# Fitting a minibinder to a bacterial exonuclease domain

A tyrosine sits in a loop of this bacterial exonuclease domain-containing protein, offering a binder both an aromatic face and a hydroxyl group. The site also includes a helical patch of phenylalanines and several basic side chains. All structures and binding outcomes here are computed by structure prediction, not measured.

Target sequence: MEIKSGYKNEIAVKRNKLNFTAIDFETANYDRTSACQIGIVVVENSEIIKTYSSYIKPSPNFFVPFFTELHNIDAKKVSNFPLFDELWCEISEYFTSSDMLVAHNAIFDMNVLMACCEKYGIDYKLPASFCTCQASRRYLPYLANHKLSTVCKHYGIELNHHEALSDARAAALIALKFLGE

Starting binder, 74 residues: MKLKEKLEKEFKEFLSNFGDDEKEIIKLLKKFFKKMLDNIEFFEDDDDEDDDDIVISFMQNLGDYLKYIRKLNQ

Here is the predicted structure of the unmutated complex.
Amino acid sequence: MEIKSGYKNEIAVKRNKLNFTAIDFETANYDRTSACQIGIVVVENSEIIKTYSSYIKPSPNFFVPFFTELHNIDAKKVSNFPLFDELWCEISEYFTSSDMLVAHNAIFDMNVLMACCEKYGIDYKLPASFCTCQASRRYLPYLANHKLSTVCKHYGIELNHHEALSDARAAALIALKFLGE
Amino acid sequence: MKLKEKLEKEFKEFLSNFGDDEKEIIKLLKKFFKKMLDNIEFFEDDDDEDDDDIVISFMQNLGDYLKYIRKLNQ
Repeated sequence: MEIKSGYKNEIAVKRNKLNFTAIDFETANYDRTSACQIGIVVVENSEIIKTYSSYIKPSPNFFVPFFTELHNIDAKKVSNFPLFDELWCEISEYFTSSDMLVAHNAIFDMNVLMACCEKYGIDYKLPASFCTCQASRRYLPYLANHKLSTVCKHYGIELNHHEALSDARAAALIALKFLGE
Repeated sequence: MKLKEKLEKEFKEFLSNFGDDEKEIIKLLKKFFKKMLDNIEFFEDDDDEDDDDIVISFMQNLGDYLKYIRKLNQ
């Protein structure tokens, strides 16, 4: 849905050339540093130019059953994958090259990201974030709710919810719908 | 299963990680959890989040509080 000219007081900055990094985390346990999967989608000039995903071995490698029931990731699946600081060497450019991070429910993902960075002594300054859930309440007020699955259904976006890359890609596409054109 | 019942189940599981020598910590965690439950109707009215995602958020807030109270006892 495009915002009409009558909504000038709701300044939706239409940026035809959008640059951002969309992310999604899954976590293993009660600790915000327990990231166990990340999905990353890099958007440059309003186009997806890179997708990345990896499991992450949390430290300690402990999974609460409720979390595993939600995303089907357990300690065995991640046992041979890098710790977050080891992974950061591979992915940091996707974060440091972007002035905006995107997620559906951005507070959750930003808290996980910063907790992990703090744990491993990574000096990363969190840029501005765009929460597609919060934005969808403004752009699509008539939907029954603004869950990721509901907004994806509205736009015909395929979703394998609780798979980090799929969730990150969905958030990226939704952000392009809201901020593009 | 309702959100309150899910939270109570997961809180019981969380507490199973503590021993008899941690009674003061358990007492503080129970008090904190009760405050969370007293506000549960606010979260039950939030149609924008799945109950399971709310449970994860609550339990990670509980984890944050545990870290805080352990730091105060140093």

That tyrosine is target Y30, initially touched by F14 in binder helix 1 and by M59 and Q60 in helix 3. Helix 3 also covers target F66, F67 and L70, while an acidic binder loop faces target R137, H146 and K147. Every mutation is in the binder, and each variant is built on and compared with the current lead, at first the starting design.

## The acidic loop and the edge of helix 3

The D47->K/D50->P/D52->E/Q60->L variant is predicted to bind worse. Proline cannot keep D50's salt bridge to target K147, and E52 touches target L70 but no longer F66. Leucine reaches target F108 but gives up Q60's hydrogen bonds to T27 and the N29 backbone. The starting design stays.

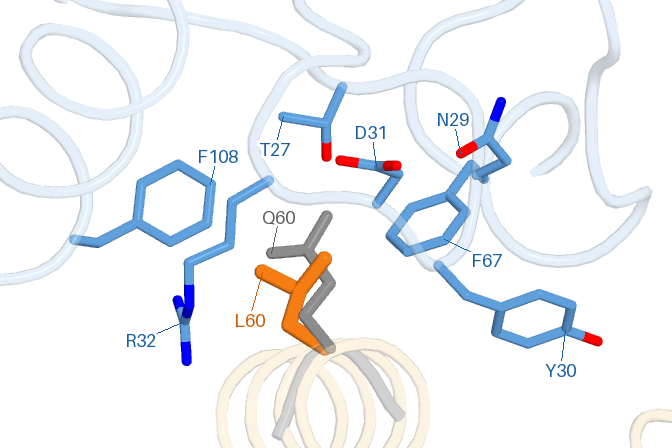
Q60->L near target T27, N29, Y30, R32 and F108, with the old side chain gray, the new one orange and target residues blue. Only one of the repeated predictions is pictured each time, with dashes for its possible hydrogen bonds; the discussion ignores those that don't recur across predictions.

Under D47->K/D50->P alone, predicted affinity falls sharply. The binder shifts, K47 leaves the target, and both D50's bridge to target K147 and D48's bridge to target R137 disappear. A less acidic, stiffer loop plausibly fits this basic surface poorly, though why the previous variant suffers less is unclear.

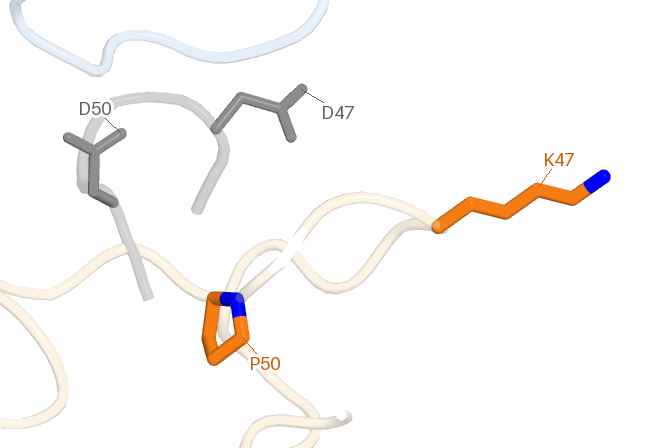
D47->K/D50->P, with the old binder laid onto the new pose and no target residue close enough to draw.

## Helices 1 and 3 around the tyrosine

In the E10->S/F14->W/N61->D/K67->R variant, the modelled interaction is greatly weakened. W14 still rests against target Y30, R67 still pairs with target D31, and D61 forms a salt bridge to target R32. The clearest loss is E10's contact with target F66, beyond serine's reach, but the blame cannot be assigned to one mutation.

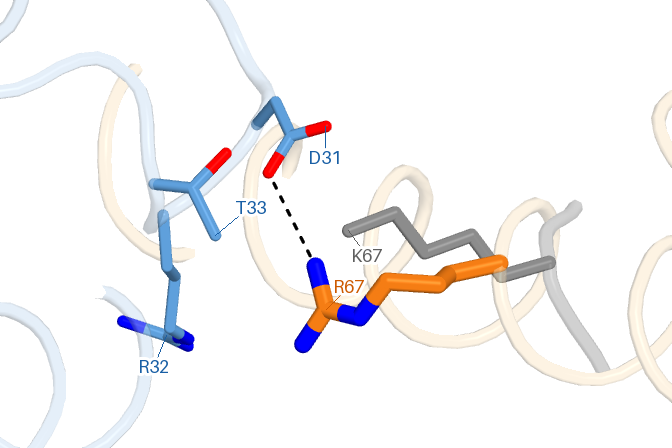
K67->R beside target D31, R32 and T33.

For N17->L/D46->V, the computed verdict is improved binding. In helix 1, N17 only grazes target Y30, whereas leucine lies against it, a natural match for an aromatic ring. V46 makes no lasting contact, but its loop neighbor D45 gains a salt bridge to target R137. Either mutation may help, and both enter the current lead.

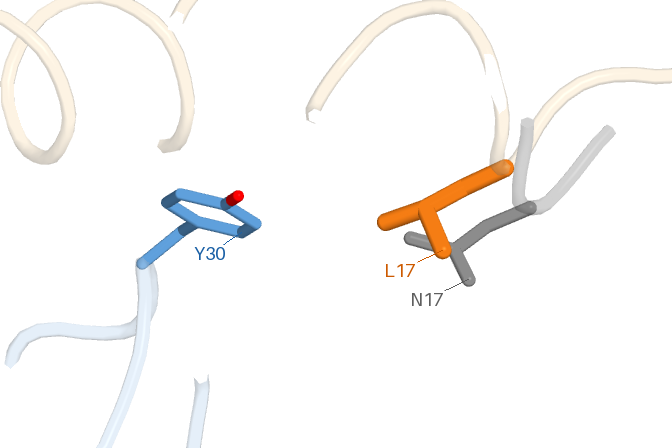
N17->L beside target Y30.

E13->D/E49->N/V55->I/D64->Y is a heavy loser for predicted binding. The mutations alter E49, which hydrogen-bonds to target N105, and V55, which touches target F66, and remove the charge D64 offers target R32. The variant cannot be placed reliably, so its contacts offer no explanation.

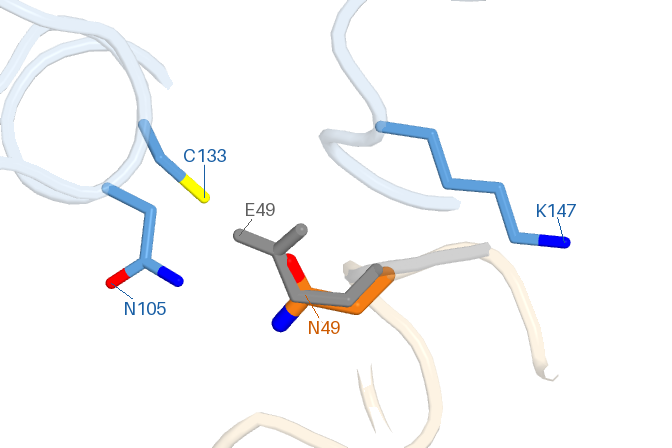
E49->N with target N105, C133 and K147.

Carrying L17->R/D52->F, the binder is expected to attach far less firmly, again with no dependable placement. Arginine puts a charge where leucine meets target Y30. Phenylalanine might seem suited to target F66 and L70, but it is much bulkier than D52 and may not fit.

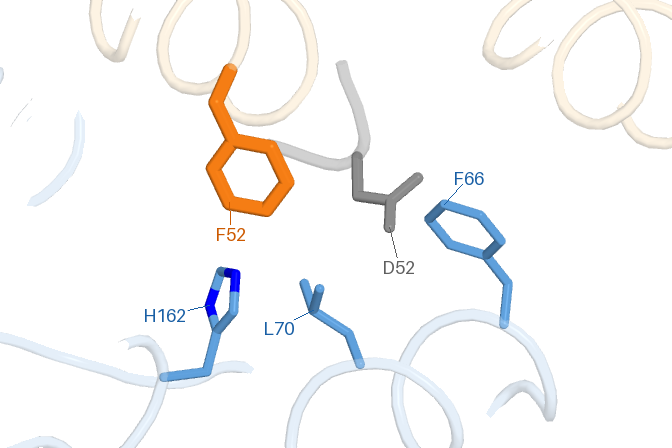
D52->F near target F66, L70 and H162, with the variant laid onto the earlier design's pose.

The E13->H/N61->D variant is predicted to bind better. E13 scarcely reaches target Y30, but histidine hydrogen-bonds to it and leans against target V64. In helix 3, D61 turns a hydrogen bond with target R32 into a salt bridge. Binder E10 also gains a hydrogen bond to Y30, and L17 reaches target F62. Both mutations join the current lead, although N61->D's presence in an earlier losing variant shows that its bridge guarantees nothing.

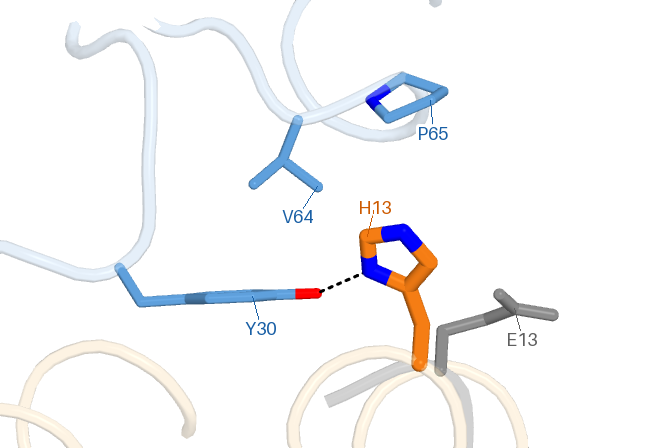
E13->H among target Y30, V64 and P65.

Under D47->P/D52->S/F58->V/Y65->F, predicted affinity drops steeply. S52 still meets target F66 and L70, P47 remains peripheral, and binder positions 58 and 65 stay off the interface. Yet E10 loses its bond to target Y30, and H13 leaves target V64. The damage may be indirect, perhaps through altered support for the helices.

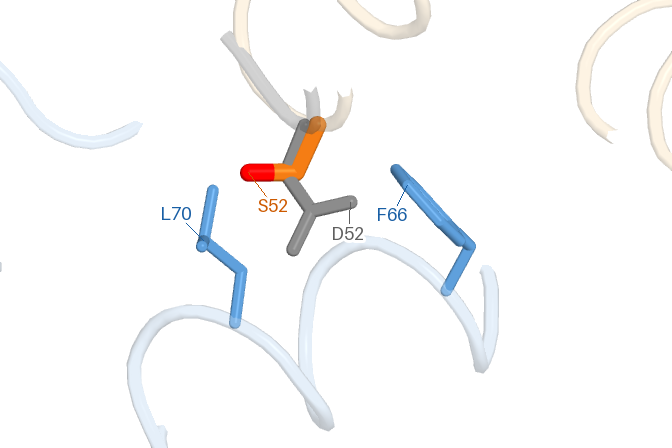
D52->S beside target F66 and L70.

## Carboxylates across the interface

In the E10->P/D50->Q variant, the computed interaction is much weaker. Proline makes a backbone hydrogen bond to target Y30, but loses contact with target F66 and may distort helix 1. Neutral glutamine still touches target K147, without D50's salt bridge or its hydrogen bond to target H161.

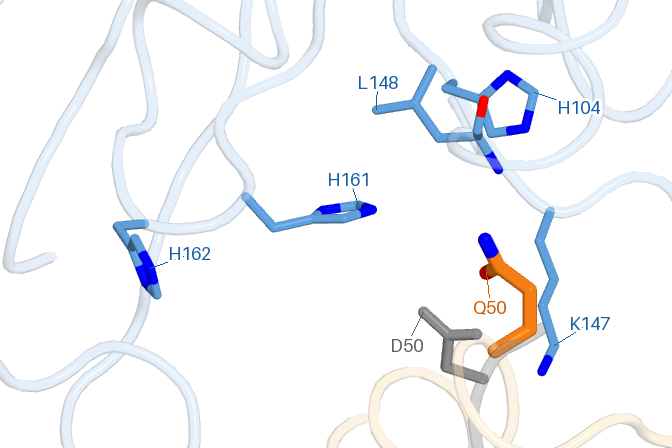
D50->Q near target K147, H161 and H162.

For E10->D/E49->Q, the predicted verdict is much worse binding, with no trustworthy pose. Both changes look conservative. Aspartate keeps the charge but shortens the side chain that reaches target Y30 and F66, while glutamine keeps the length but neutralizes the partner of target N105.

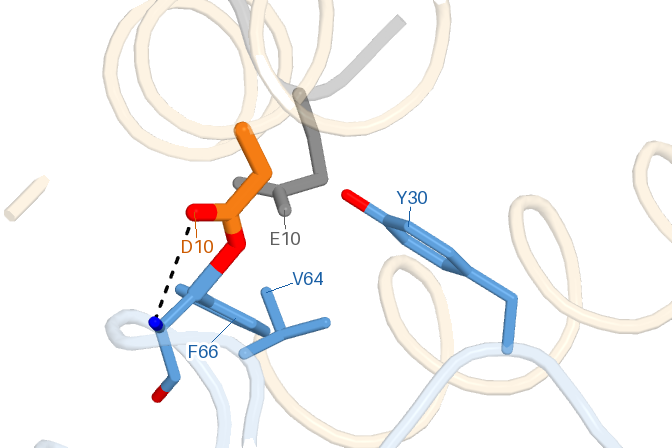
E10->D with target Y30, V64 and F66.

E10->D/D64->E also counts as a heavy loser in the prediction, and its placement is uncertain. Charge is conserved at both positions, including the partner of target R32, so geometry is the likelier problem. Suspicion falls on the shared E10->D, although it is never tested alone.

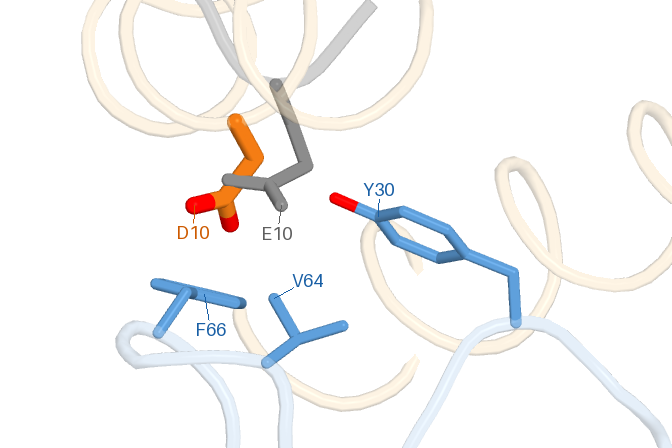
E10->D beside target Y30, V64 and F66.

Carrying D45->F/E49->Q, the binder is expected to attach about as firmly as the current lead, which stays. F45 trades a salt bridge for contact with target R137, and Q49 retains the hydrogen bond to target N105. Position 49 appears not to need a charge, which further implicates E10->D in the earlier pairing.

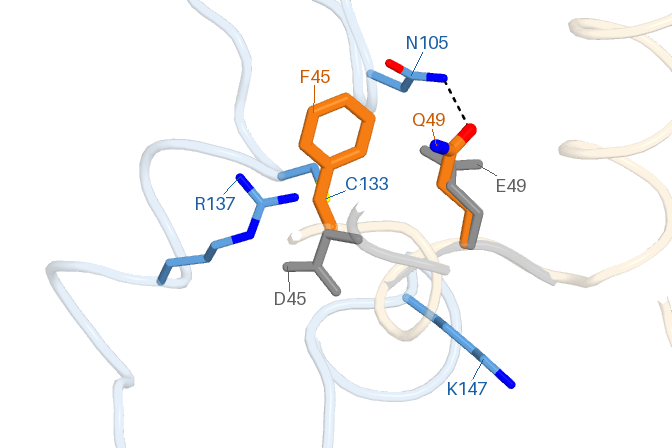
D45->F/E49->Q among target N105, C133, R137 and K147.

## The hydrophobic patch and the loop beside it

The H13->N/D45->E/D47->E/I56->V variant is predicted to bind about equally and is not kept. N13 only brushes target Y30, and E45 loses the bridge to target R137. The smaller V56 in helix 3 releases target L70 but holds F66, F67 and F108. The contacts do not explain why these losses cost so little.

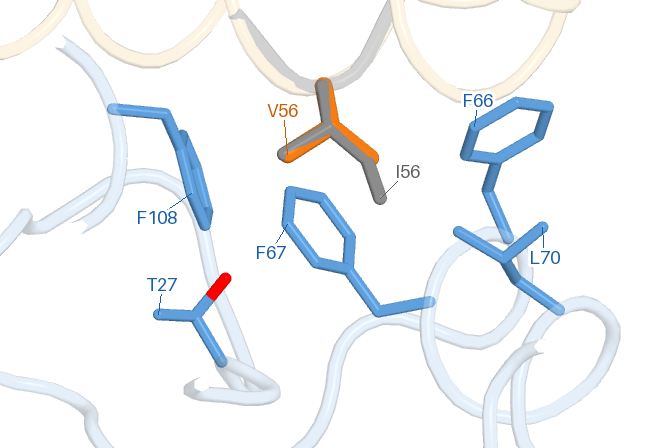
I56->V with target F66, F67, L70 and F108.

Under Q60->L/Y65->F, predicted affinity holds roughly steady, leaving the current lead unchanged. F65 stays away from the target. Leucine sacrifices the hydrogen bonds to target T27 and N29 but adds contact with F67 and F108, plausibly an even exchange. The first variant's decline may therefore owe more to its other mutations.

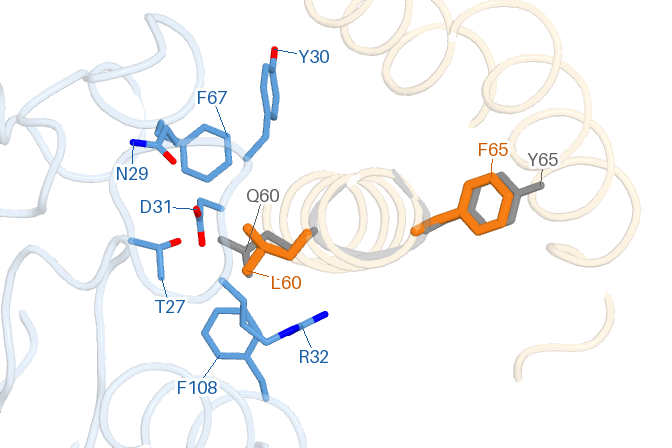
Q60->L/Y65->F, with target T27, N29, Y30, R32, F67 and F108.

In the D47->E/E49->Y/I56->V/L62->Q variant, the modelled interaction is strengthened. Where E49 meets only target N105, tyrosine lies against N105 and C133 and hydrogen-bonds to R137. Binder D53 also gains a hydrogen bond to target H162. V56 retreats to target F67 and F108, while E47 is marginal and Q62 makes no steady contact. Since D47->E and I56->V also occur in a neutral variant, Y49 is a plausible but unproven source of the gain. All four enter the current lead.

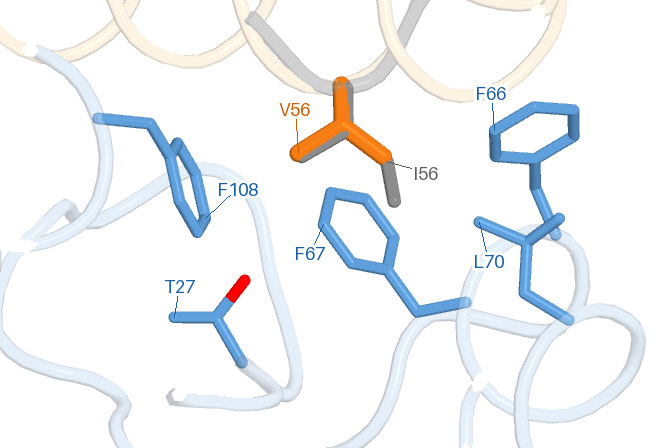
I56->V against the patch of target F66, F67, L70 and F108.

For D45->Y/D50->P, the computed verdict is far worse binding. The salt bridges to target R137 and K147 both vanish, as does D50's bond to target H161. Binder Y49 and E10 also lose hydrogen bonds to target R137 and Y30, respectively. Because an aromatic residue at 45 is tolerated earlier, D50->P is the stronger suspect.

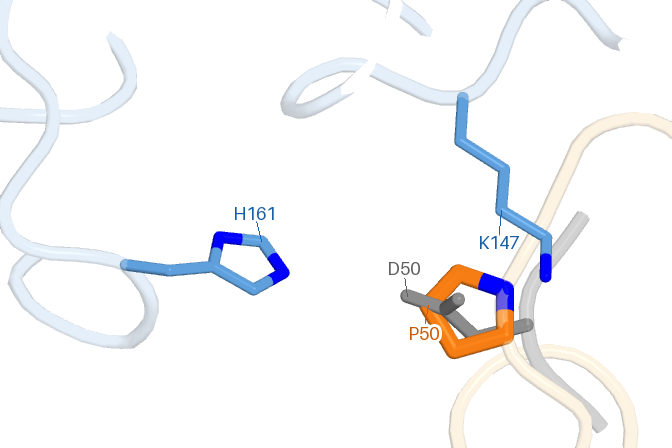
D45->Y/D50->P, shown at position 50 with target K147 and H161.

## The whole interface

The best design carries E13->H/N17->L/D46->V/D47->E/E49->Y/I56->V/N61->D/L62->Q. It is predicted to bind far better than the start, with a confidently modelled interface.

Final sequence: MKLKEKLEKEFKHFLSLFGDDEKEIIKLLKKFFKKMLDNIEFFEDVEDYDDDDIVVSFMQDQGDYLKYIRKLNQ

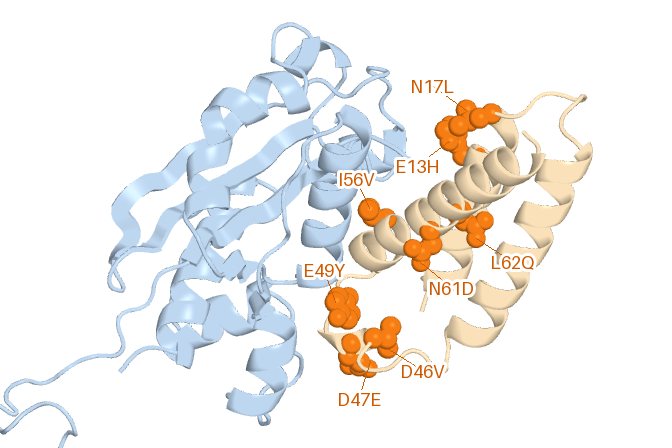
The final complex, with the target pale blue, the binder pale orange and side chains that differ from the start as orange spheres.

The predictions favor surrounding target Y30 with hydrogen-bonding partners, E10 and H13, and nonpolar ones, F14, L17 and M59. Over the target's phenylalanine patch, they favor compact side chains: D52, V55, and valine or isoleucine at 56. Binder position 60 accepts glutamine or leucine.

Elsewhere the favored design matches charges. Binder D45 and D48 face target R137, D50 faces K147, D61 and D64 face R32, and K67 faces D31. Within the acidic loop, position 49 accommodates a tyrosine spanning target N105, C133 and R137.

The predictions argue most consistently against shortening or replacing E10, removing the carboxylate at 50, and substituting D52, with a further warning against changing D64. Every variant altering these residues fares worse, though always with other mutations present.